The target is a bacterial PIN domain-containing protein.

Target sequence: MTTLFADTFYWIALADFADSAHQRALALTAARASSRIITTDEVLTEYLTFFSTAPEPLRREAAESVVGILASSVIRVIPQSRDSFLAGLQLYRARPDKGYSLVDCISMQAMRKEGLTEVLTNDRHFEQEGFRALFRDS

Starting minibinder sequence: QSEIRESFGGLREVMDAVLDAIDDGDDDAPNALDMLRFLMKIVLNRVRDNPEARRAFLAMVREFFRELDRRLRRRQ

Structure prediction before any mutation:
């Protein structure tokens, strides 16, 4: 059994049928249908922020998706904590030459703590830290 | 429109992967089914106010459960 980290990119791609990565997100979900998924409160915060100015139906459905994610038995959401914030900040400070967001740094540190190597994202920043960015495979 | 039709194609790929996991006796088949349930909720919410798309979606879901039942009976 594999466990994958799900980045904001993945959730946006699933939620927005017009997103250019939507079909790719569904194909990856099918290819990894038996995998467990880990994500974070910080990722979900970024996701909802992205949809904050979207048309009402899409904004509402993004919120309903987060309710579903939080209720899922197969998606584990790591709650925000002082420890996760400080771990992310440590990496953020350690990479002054990288354009990493704090959310990315929190995610990368969560992946390290959980022993994960694969992430549902197209973001090169994860590859720069030695993770496999699954939307970039091809 | 075409985004909805293409999304149904992708959802069908997930459905097929779930059916394959069940046929293979994969211990993680319950995880796959739960993820499919989550995706079905997303699609249902997006098509709820579009009668034609809603009918097509529900027909696809009915066919999935019919096929699921058929595969579970073969395992007896």
């Amino acid at each position: 059994m594999t466990t994958l980290f799900a980045d904001t990119f993945y959730w946006i791609a699933l939620a927005d049928f017009a997103d250019s990565a939507h079909q790719r997100a569904l194909a990856l979900t099918a290819a990894r249908a038996s995998s467990r998924i880990i994500t974070t409160d910080e990722v979900l915060t970024e996701y909802l922020t992205f949809f904050s100015t979207a048309p009402e139906p899409l904004r509402r459905e993004a919120a309903e998706s987060v309710v579903g994610i939080l209720a899922s038995s197969v998606i584990r959401v790591i709650p925000q904590s002082r420890d996760s914030f400080l771990a992310g900040l440590q990496l953020y400070r350690a990479r002054p030459d990288k354009g990493y967001s704090l959310v990315d740094c929190i995610s990368m540190q969560a992946m390290r703590k959980e022993g994960l190597t694969e992430v549902l994202t197209n973001d090169r920043h994860f590859e720069q830290e030695g993770f496999r960015a699954l939307f970039r495979d091809s | 429109q075409s985004e909805i039709r293409e999304s149904f194609g992708g959802l069908r790929e997930v459905m097929d992967a779930v059916l394959d996991a069940i046929d293979d006796g994969d211990d993680d088949a319950p995880n796959a089914l739960d993820m499919l349930r989550f995706l079905m909720k997303i699609v249902l919410n997006r098509v709820r106010d579009n009668p034609e798309a809603r009918r097509a979606f529900l027909a696809m879901v009915r066919e999935f459960f019919r096929e699921l039942d058929r595969r579970l009976r073969r395992r007896q």

All structures and binding effects described here are computed predictions, not experimental measurements.

## Variant 1: positions 14 and 28

The starting design, the first template, receives V to M at position 14 in helix 1 and D to N at position 28 in helix 2. V14 rests against target T29 and A30, and D28 against target M1 and S34. The modelled interface deteriorates. The variant cannot be placed reliably, so any crowding by the longer methionine remains conjecture.

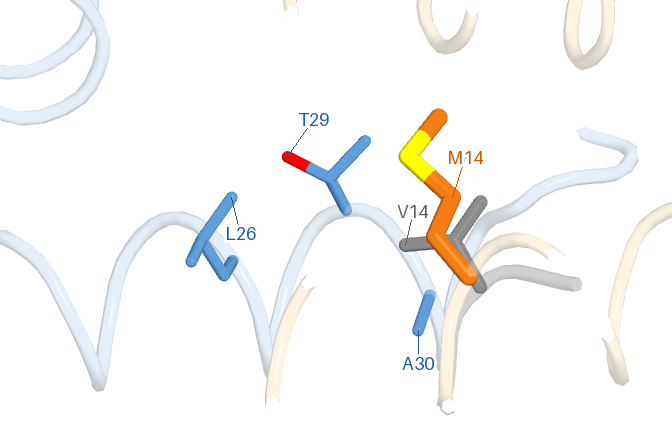
V to M at position 14 near target L26, T29 and A30, with the old side chain gray, the new one orange and target residues blue. In every panel, a dashed line is a polar contact in that particular model; a bond that most other predictions lack is treated as absent in the text.

## Variant 2: positions 3, 6 and 26

Helix 1 takes E to F at position 3 and E to A at position 6, and a loop takes D to E at position 26. E3 touches target F17, E6 makes a backbone hydrogen bond with target Q23, and D26 hydrogen-bonds to target S34. The predicted effect is strongly negative. No dependable binding geometry emerges to show which substitution is responsible.

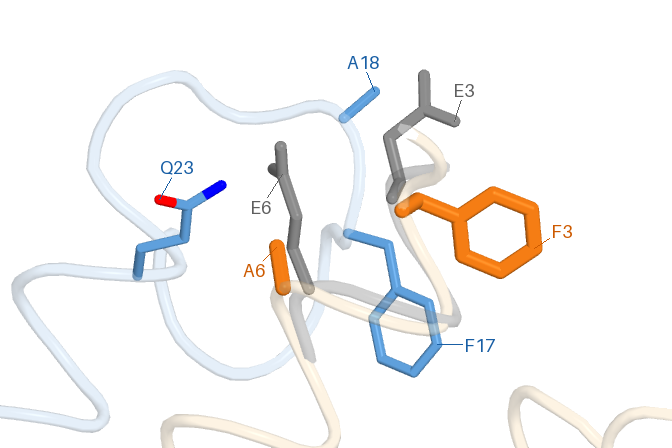
E to F at position 3 and E to A at position 6, with target F17, A18 and Q23.

## Variant 3: positions 10 and 42

G to A at position 10 accompanies I to M at position 42. G10, in helix 1, grazes target Q23 and L26, while I42, in helix 2, lies against target F17. The variant is predicted to bind worse. Its placement is too uncertain for contacts to explain why.

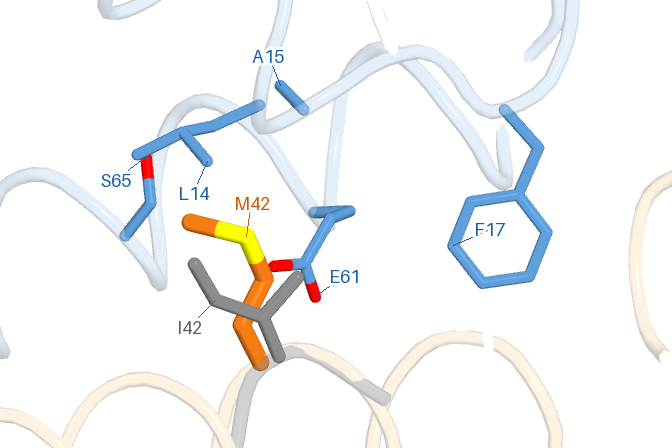
I to M at position 42, with target L14, A15, F17, E61 and S65.

## Variant 4: positions 21 and 28

A to L at position 21, in helix 1, is paired with D to N at position 28. A21 only brushes target S34, while D28 meets target M1 and S34. The modelled interface improves, and this variant becomes the template.

L21 reaches target A33 and S34, and N28 adds a hydrogen bond to the S34 backbone. Binder D34 gains a bond to target S72, although binder D26 loses its own to S34. Leucine probably fills space along this target loop, and an amide can donate to a backbone carbonyl where aspartate cannot. N28 also appeared in variant 1, so it does not guarantee a gain.

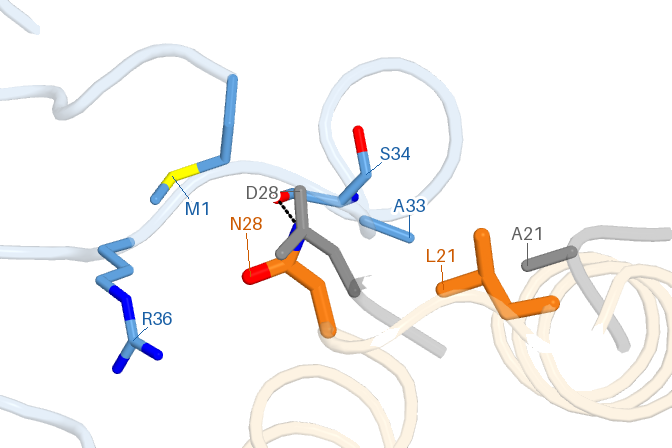
D to N at position 28 and A to L at position 21, with target M1, A33, S34 and R36.

## Variant 5: positions 6 and 17

Both substitutions fall in helix 1: E to H at position 6, next to target Q23, and A to V at position 17, against target A30. The predicted effect is negative. H6 touches Q23 without the backbone hydrogen bond, and V17 shifts to target A33. Binder L21 loses its contacts and N28 its bond to the target S34 backbone, suggesting that the bulkier valine pushes the helix off the loop.

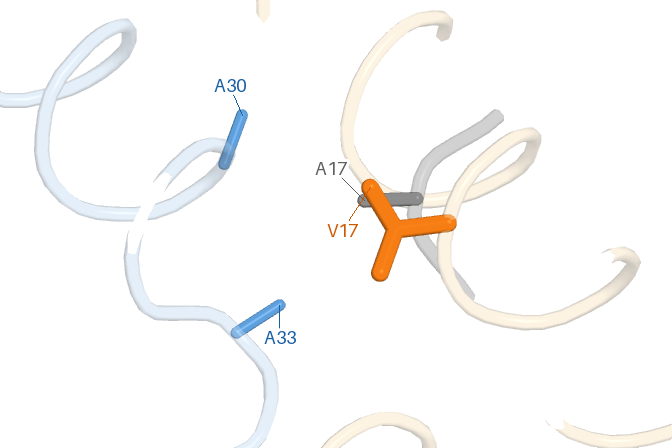
A to V at position 17, with target A30 and A33.

## Variant 6: positions 21 and 35

This variant combines L to M at position 21 with M to V at position 35. L21 covers target A33 and S34, while M35 extends from helix 2 to target Y10, T29 and I75. It is predicted to bind much worse. No reliable complex is obtained, though valine may be too short to fill the hydrophobic site that methionine occupied.

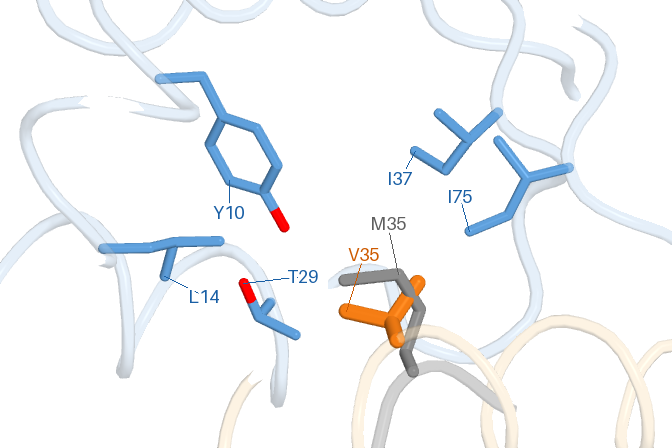
M to V at position 35, with target Y10, L14, T29, I37 and I75.

## Variant 7: positions 6 and 38

E to R at position 6 comes with F to Y at position 38. E6 adjoins target Q23, and F38, in helix 2, sits against target W11, S65 and I69. The predicted effect is positive, and both substitutions enter the template.

R6 retains the backbone hydrogen bond with Q23, and Y38 keeps the same neighbours. Elsewhere, binder R46 gains a hydrogen bond to the backbone of target A15. The contacts at the substituted positions do not explain the gain.

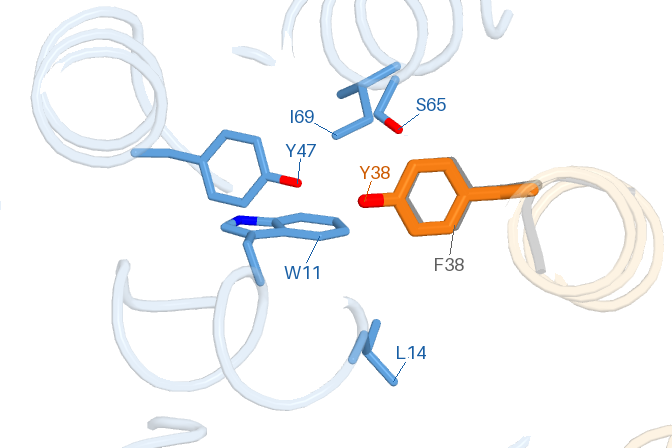
F to Y at position 38, with target W11, L14, Y47, S65 and I69.

## Variant 8: positions 31, 38 and 42

Helix 2 receives N to D at position 31, Y to L at position 38 and I to L at position 42. N31 contacts target V74, Y38 the patch around target W11, and I42 target F17. The modelled interface deteriorates sharply. D31 forms a salt bridge with target R36, but both leucines only skim the surface. The lost packing probably outweighs the new charge pair.

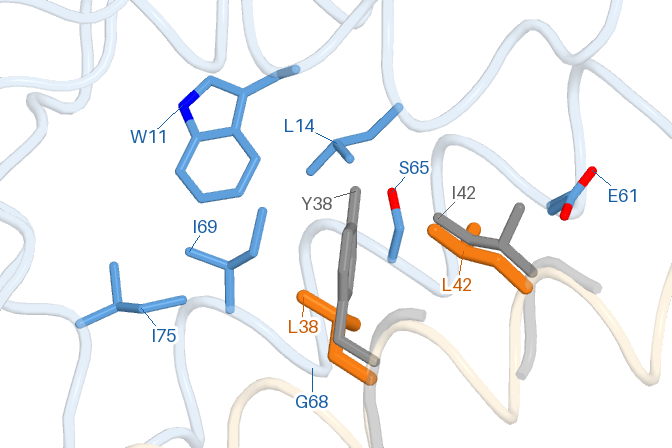
Y to L at position 38 and I to L at position 42, with target W11, L14, E61, S65, G68, I69 and I75.

## Variant 9: positions 8, 35 and 50

The substitutions are F to A at position 8, M to F at position 35 and N to K at position 50. F8, in helix 1, and N50, in a loop, make no lasting target contact, whereas M35 touches target Y10, W11 and I75. The variant is predicted to bind better and becomes the template.

F35 keeps those partners and adds target T29 and I37, while A8 and K50 stay clear of the target. Binder S7 settles against target H22, and binder L39 leaves target L26. Fuller occupation of the hydrophobic site by the ring is the likeliest explanation, although it is not tested alone.

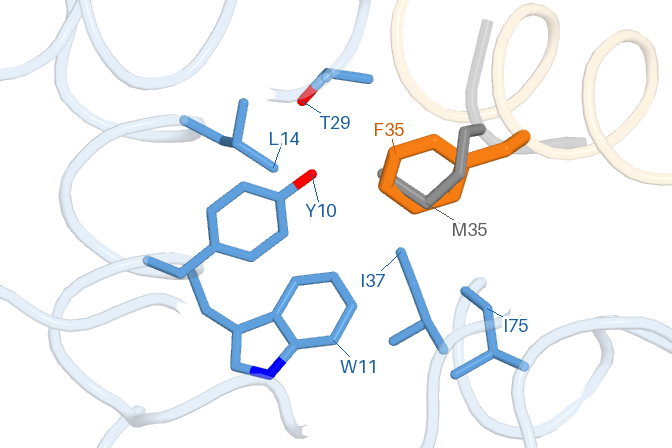
M to F at position 35, with target Y10, W11, L14, T29, I37 and I75.

## Variant 10: position 46

The only substitution is R to H at position 46, in helix 2. R46 lies against target F17, hydrogen-bonds to the target A15 backbone and forms a salt bridge with target E61. The predicted effect is negative. H46 retains only the F17 contact, presumably because a shorter, mostly neutral side chain cannot replace arginine's polar interactions.

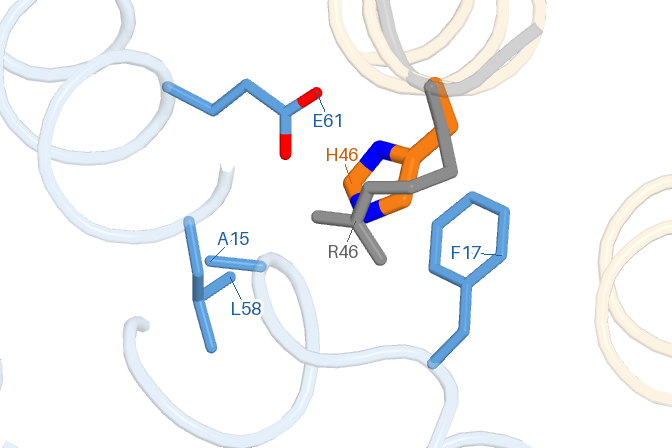
R to H at position 46, with target A15, F17, L58 and E61.

## Variant 11: positions 31, 35 and 42

Here N to S at position 31 joins F to I at position 35 and I to M at position 42. The old residues contact target V74, the site around target Y10, and target F17, respectively. The modelled interface deteriorates.

S31 keeps V74 and M42 adds target L14 and A15, but I35 reaches only target W11 and I75. Binder N28 and N45 also lose hydrogen bonds to target S34 and E64. As in variant 6, a smaller, β-branched residue may underfill the site.

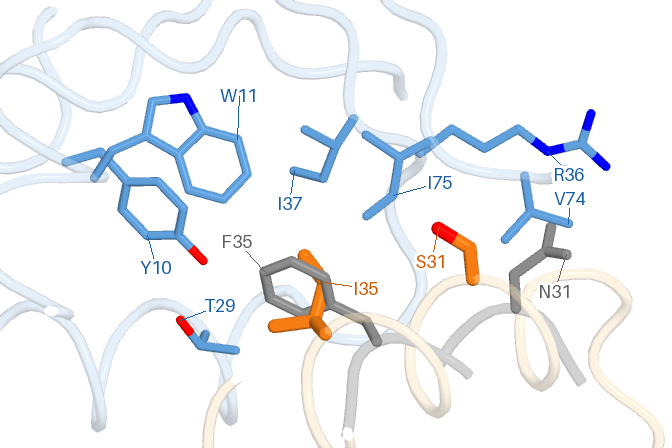
F to I at position 35 and N to S at position 31, with target Y10, W11, T29, R36, I37, V74 and I75.

## Variant 12: positions 17 and 31

A to V at position 17, facing target A30, is combined with N to F at position 31, facing target V74. The variant is predicted to bind worse. V17 adds target A33 and F31 adds target R36, yet binder N28 loses its hydrogen bonds to the backbone of target A33 and S35. Both V17 variants disturb N28, which suggests that extra bulk interferes with this loop.

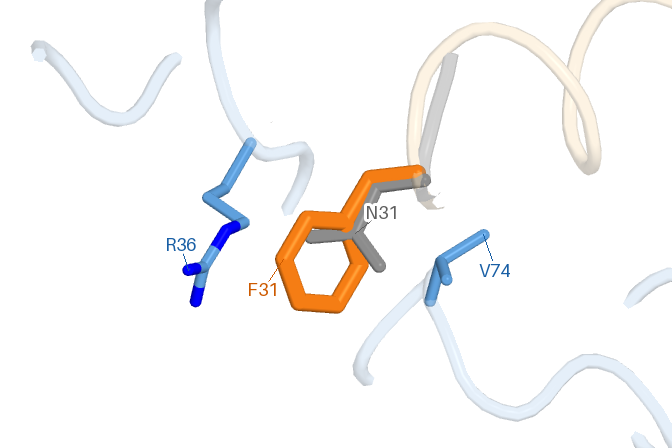
N to F at position 31, with target R36 and V74.

## Variant 13: position 7

S to M at position 7 replaces a helix 1 residue that touches target F17 and H22 and hydrogen-bonds to the latter. The predicted effect is negative. M7 keeps both neighbours but loses the bond, so the small hydroxyl appears more useful here than added hydrophobic surface.

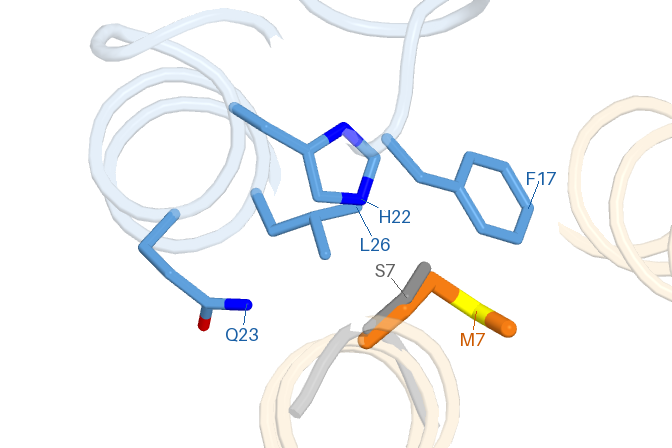
S to M at position 7, with target F17, H22, Q23 and L26.

## Variant 14: positions 14, 17 and 32

The substitutions are V to L at position 14, A to F at position 17 and, in helix 2, A to Y at position 32. V14 meets target T29 and A30, A17 meets A30, and A32 meets target A33. The modelled interface deteriorates greatly, and the binder finds no well-defined position. Larger side chains plausibly prevent close approach to this stretch, in line with the earlier enlargements at 14 and 17.

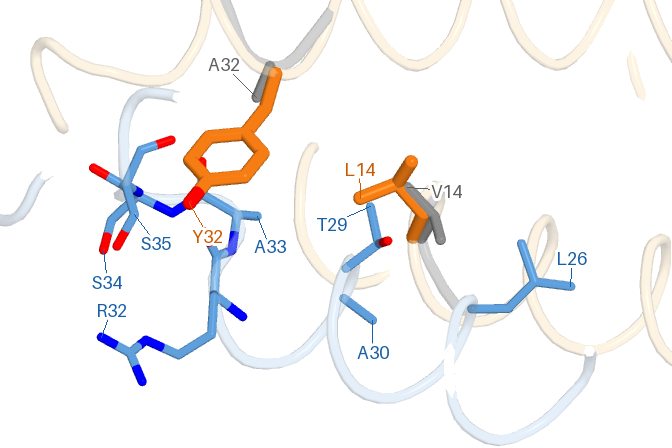
A to Y at position 32 and V to L at position 14, laid onto the template's pose, with target L26, T29, A30, R32, A33, S34 and S35.

## Variant 15: position 45

N to R at position 45 alters a helix 2 residue that touches target E61 and hydrogen-bonds to target E64. The variant is predicted to bind better and replaces the template.

R45 forms a salt bridge with E61 and lies along E64, and binder Y38 gains contact with target G68. Binder R46 gives up its own bridge to E61 and its bond to the target A15 backbone. The gain despite this exchange suggests that position 45 presents a positive charge to the acidic patch more effectively.

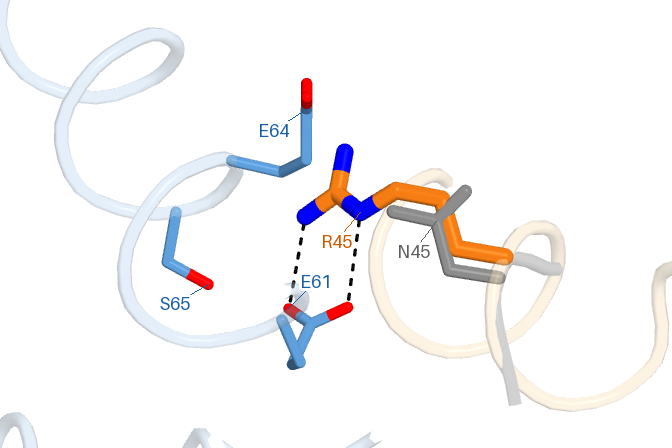
N to R at position 45, with target E61, E64 and S65.

## Variant 16: positions 11 and 21

Helix 1 takes L to F at position 11 and L to Q at position 21. L11 is in marginal contact with target L26, and L21 rests on target A33 and S34. The predicted effect is strongly negative.

F11 engages target F17 and L26, and Q21 keeps its neighbours while bonding to the A33 backbone. However, binder S7 loses its packing against target H22, and binder A32 its contact with A33. The helices may be slightly displaced, but the contacts do not account for so large a decline.

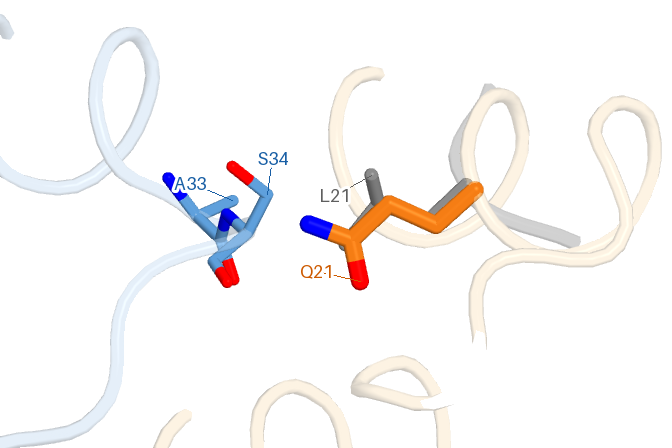
L to Q at position 21, with target A33 and S34.

## Variant 17: positions 31 and 38

N to Q at position 31 accompanies Y to H at position 38. N31 touches target V74, and Y38 spans target W11, S65, G68 and I69. Predicted binding is about the same, and the template is kept. Q31 holds V74, H38 loses only W11, and binder N28 loses its bonds to the backbone of target A33 and S35. These losses are tolerated here, so the N28 bonds alone may not explain variant 12.

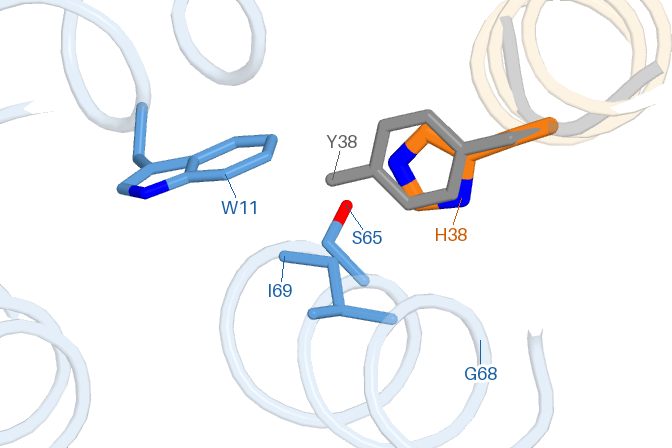
Y to H at position 38, with target W11, S65, G68 and I69.

## Variant 18: position 38

Y to F at position 38 removes the hydroxyl from the ring facing target W11, S65, G68 and I69. The predicted effect is neutral, leaving the template in place. F38 keeps all these contacts, although binder I4 loses target F17. The hydroxyl seems dispensable, hinting that the gain in variant 7 owes more to R6.

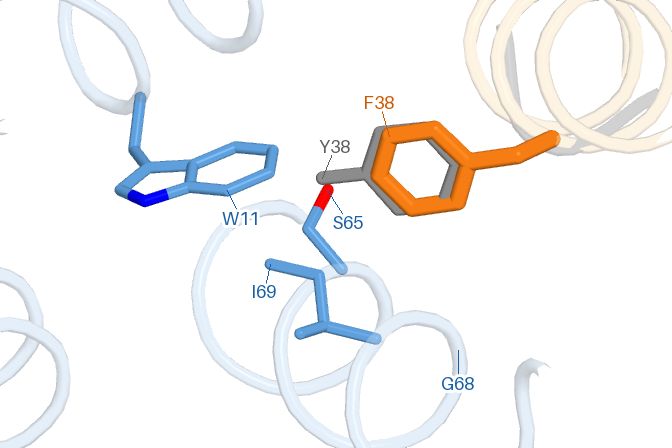
Y to F at position 38, with target W11, S65, G68 and I69.

## Variant 19: position 27

D to S at position 27 changes a loop residue with no persistent target contact. The modelled interface is essentially unchanged, and the substitution is not retained. S27 just grazes target M1, probably too peripheral a contact to matter.

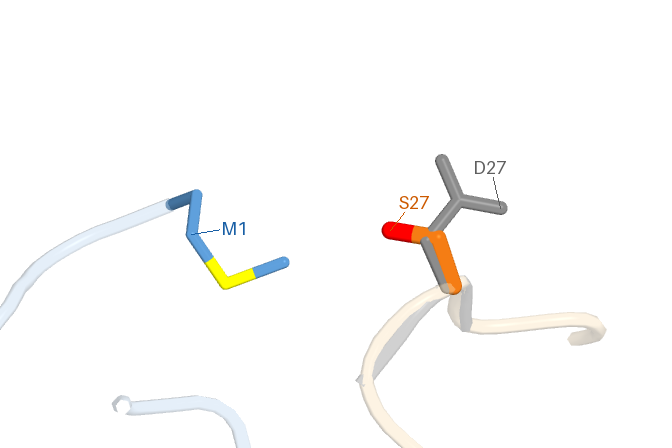
D to S at position 27, with target M1.

## The resulting design

The best design is variant 15, which accumulates R6, A8, L21, N28, F35, Y38, R45 and K50. It is predicted to bind far better than the starting design, with a confidently modelled interface.

Final sequence: QSEIRRSAGGLREVMDAVLDLIDDGDDNAPNALDFLRYLMKIVLRRVRDKPEARRAFLAMVREFFRELDRRLRRRQ

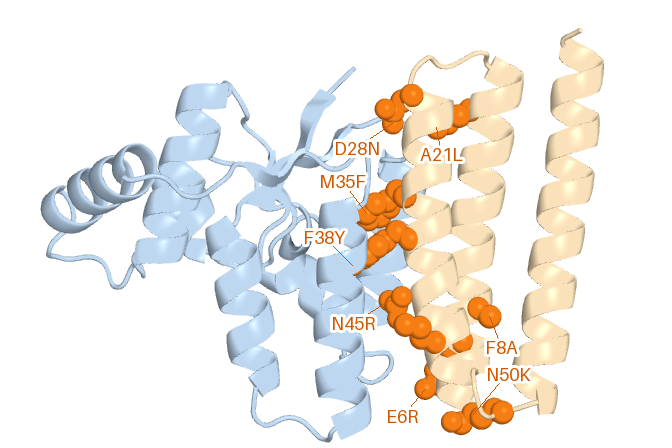
The final complex, with the target pale blue, the binder pale orange and side chains that differ from the start as orange spheres.

The predictions favor a hydrophobic core on binder helix 2. Position 35 suits phenylalanine, which fills the site formed by target Y10, W11, T29, I37 and I75. Position 38 suits an aromatic ring, with tyrosine, phenylalanine and histidine performing similarly. Binder I42 and V43 cover target F17, together with E3 and I4 from helix 1.

Around this core, the models favor arginine at 45 for target E61, serine at 7 for target H22, and leucine at 21 with asparagine at 28 for the target loop around S34. Arginine at 6 may also help, and arginine was preferred to histidine at 46.

Binder positions 14, 17 and 32 appear best kept small. The predictions also discourage valine or isoleucine at 35, leucine at 38, and replacing L21 or I42, although these inferences all rest on combined substitutions. Added contacts that come at the cost of core packing or the close fit along target T29 to S34 are not expected to improve binding.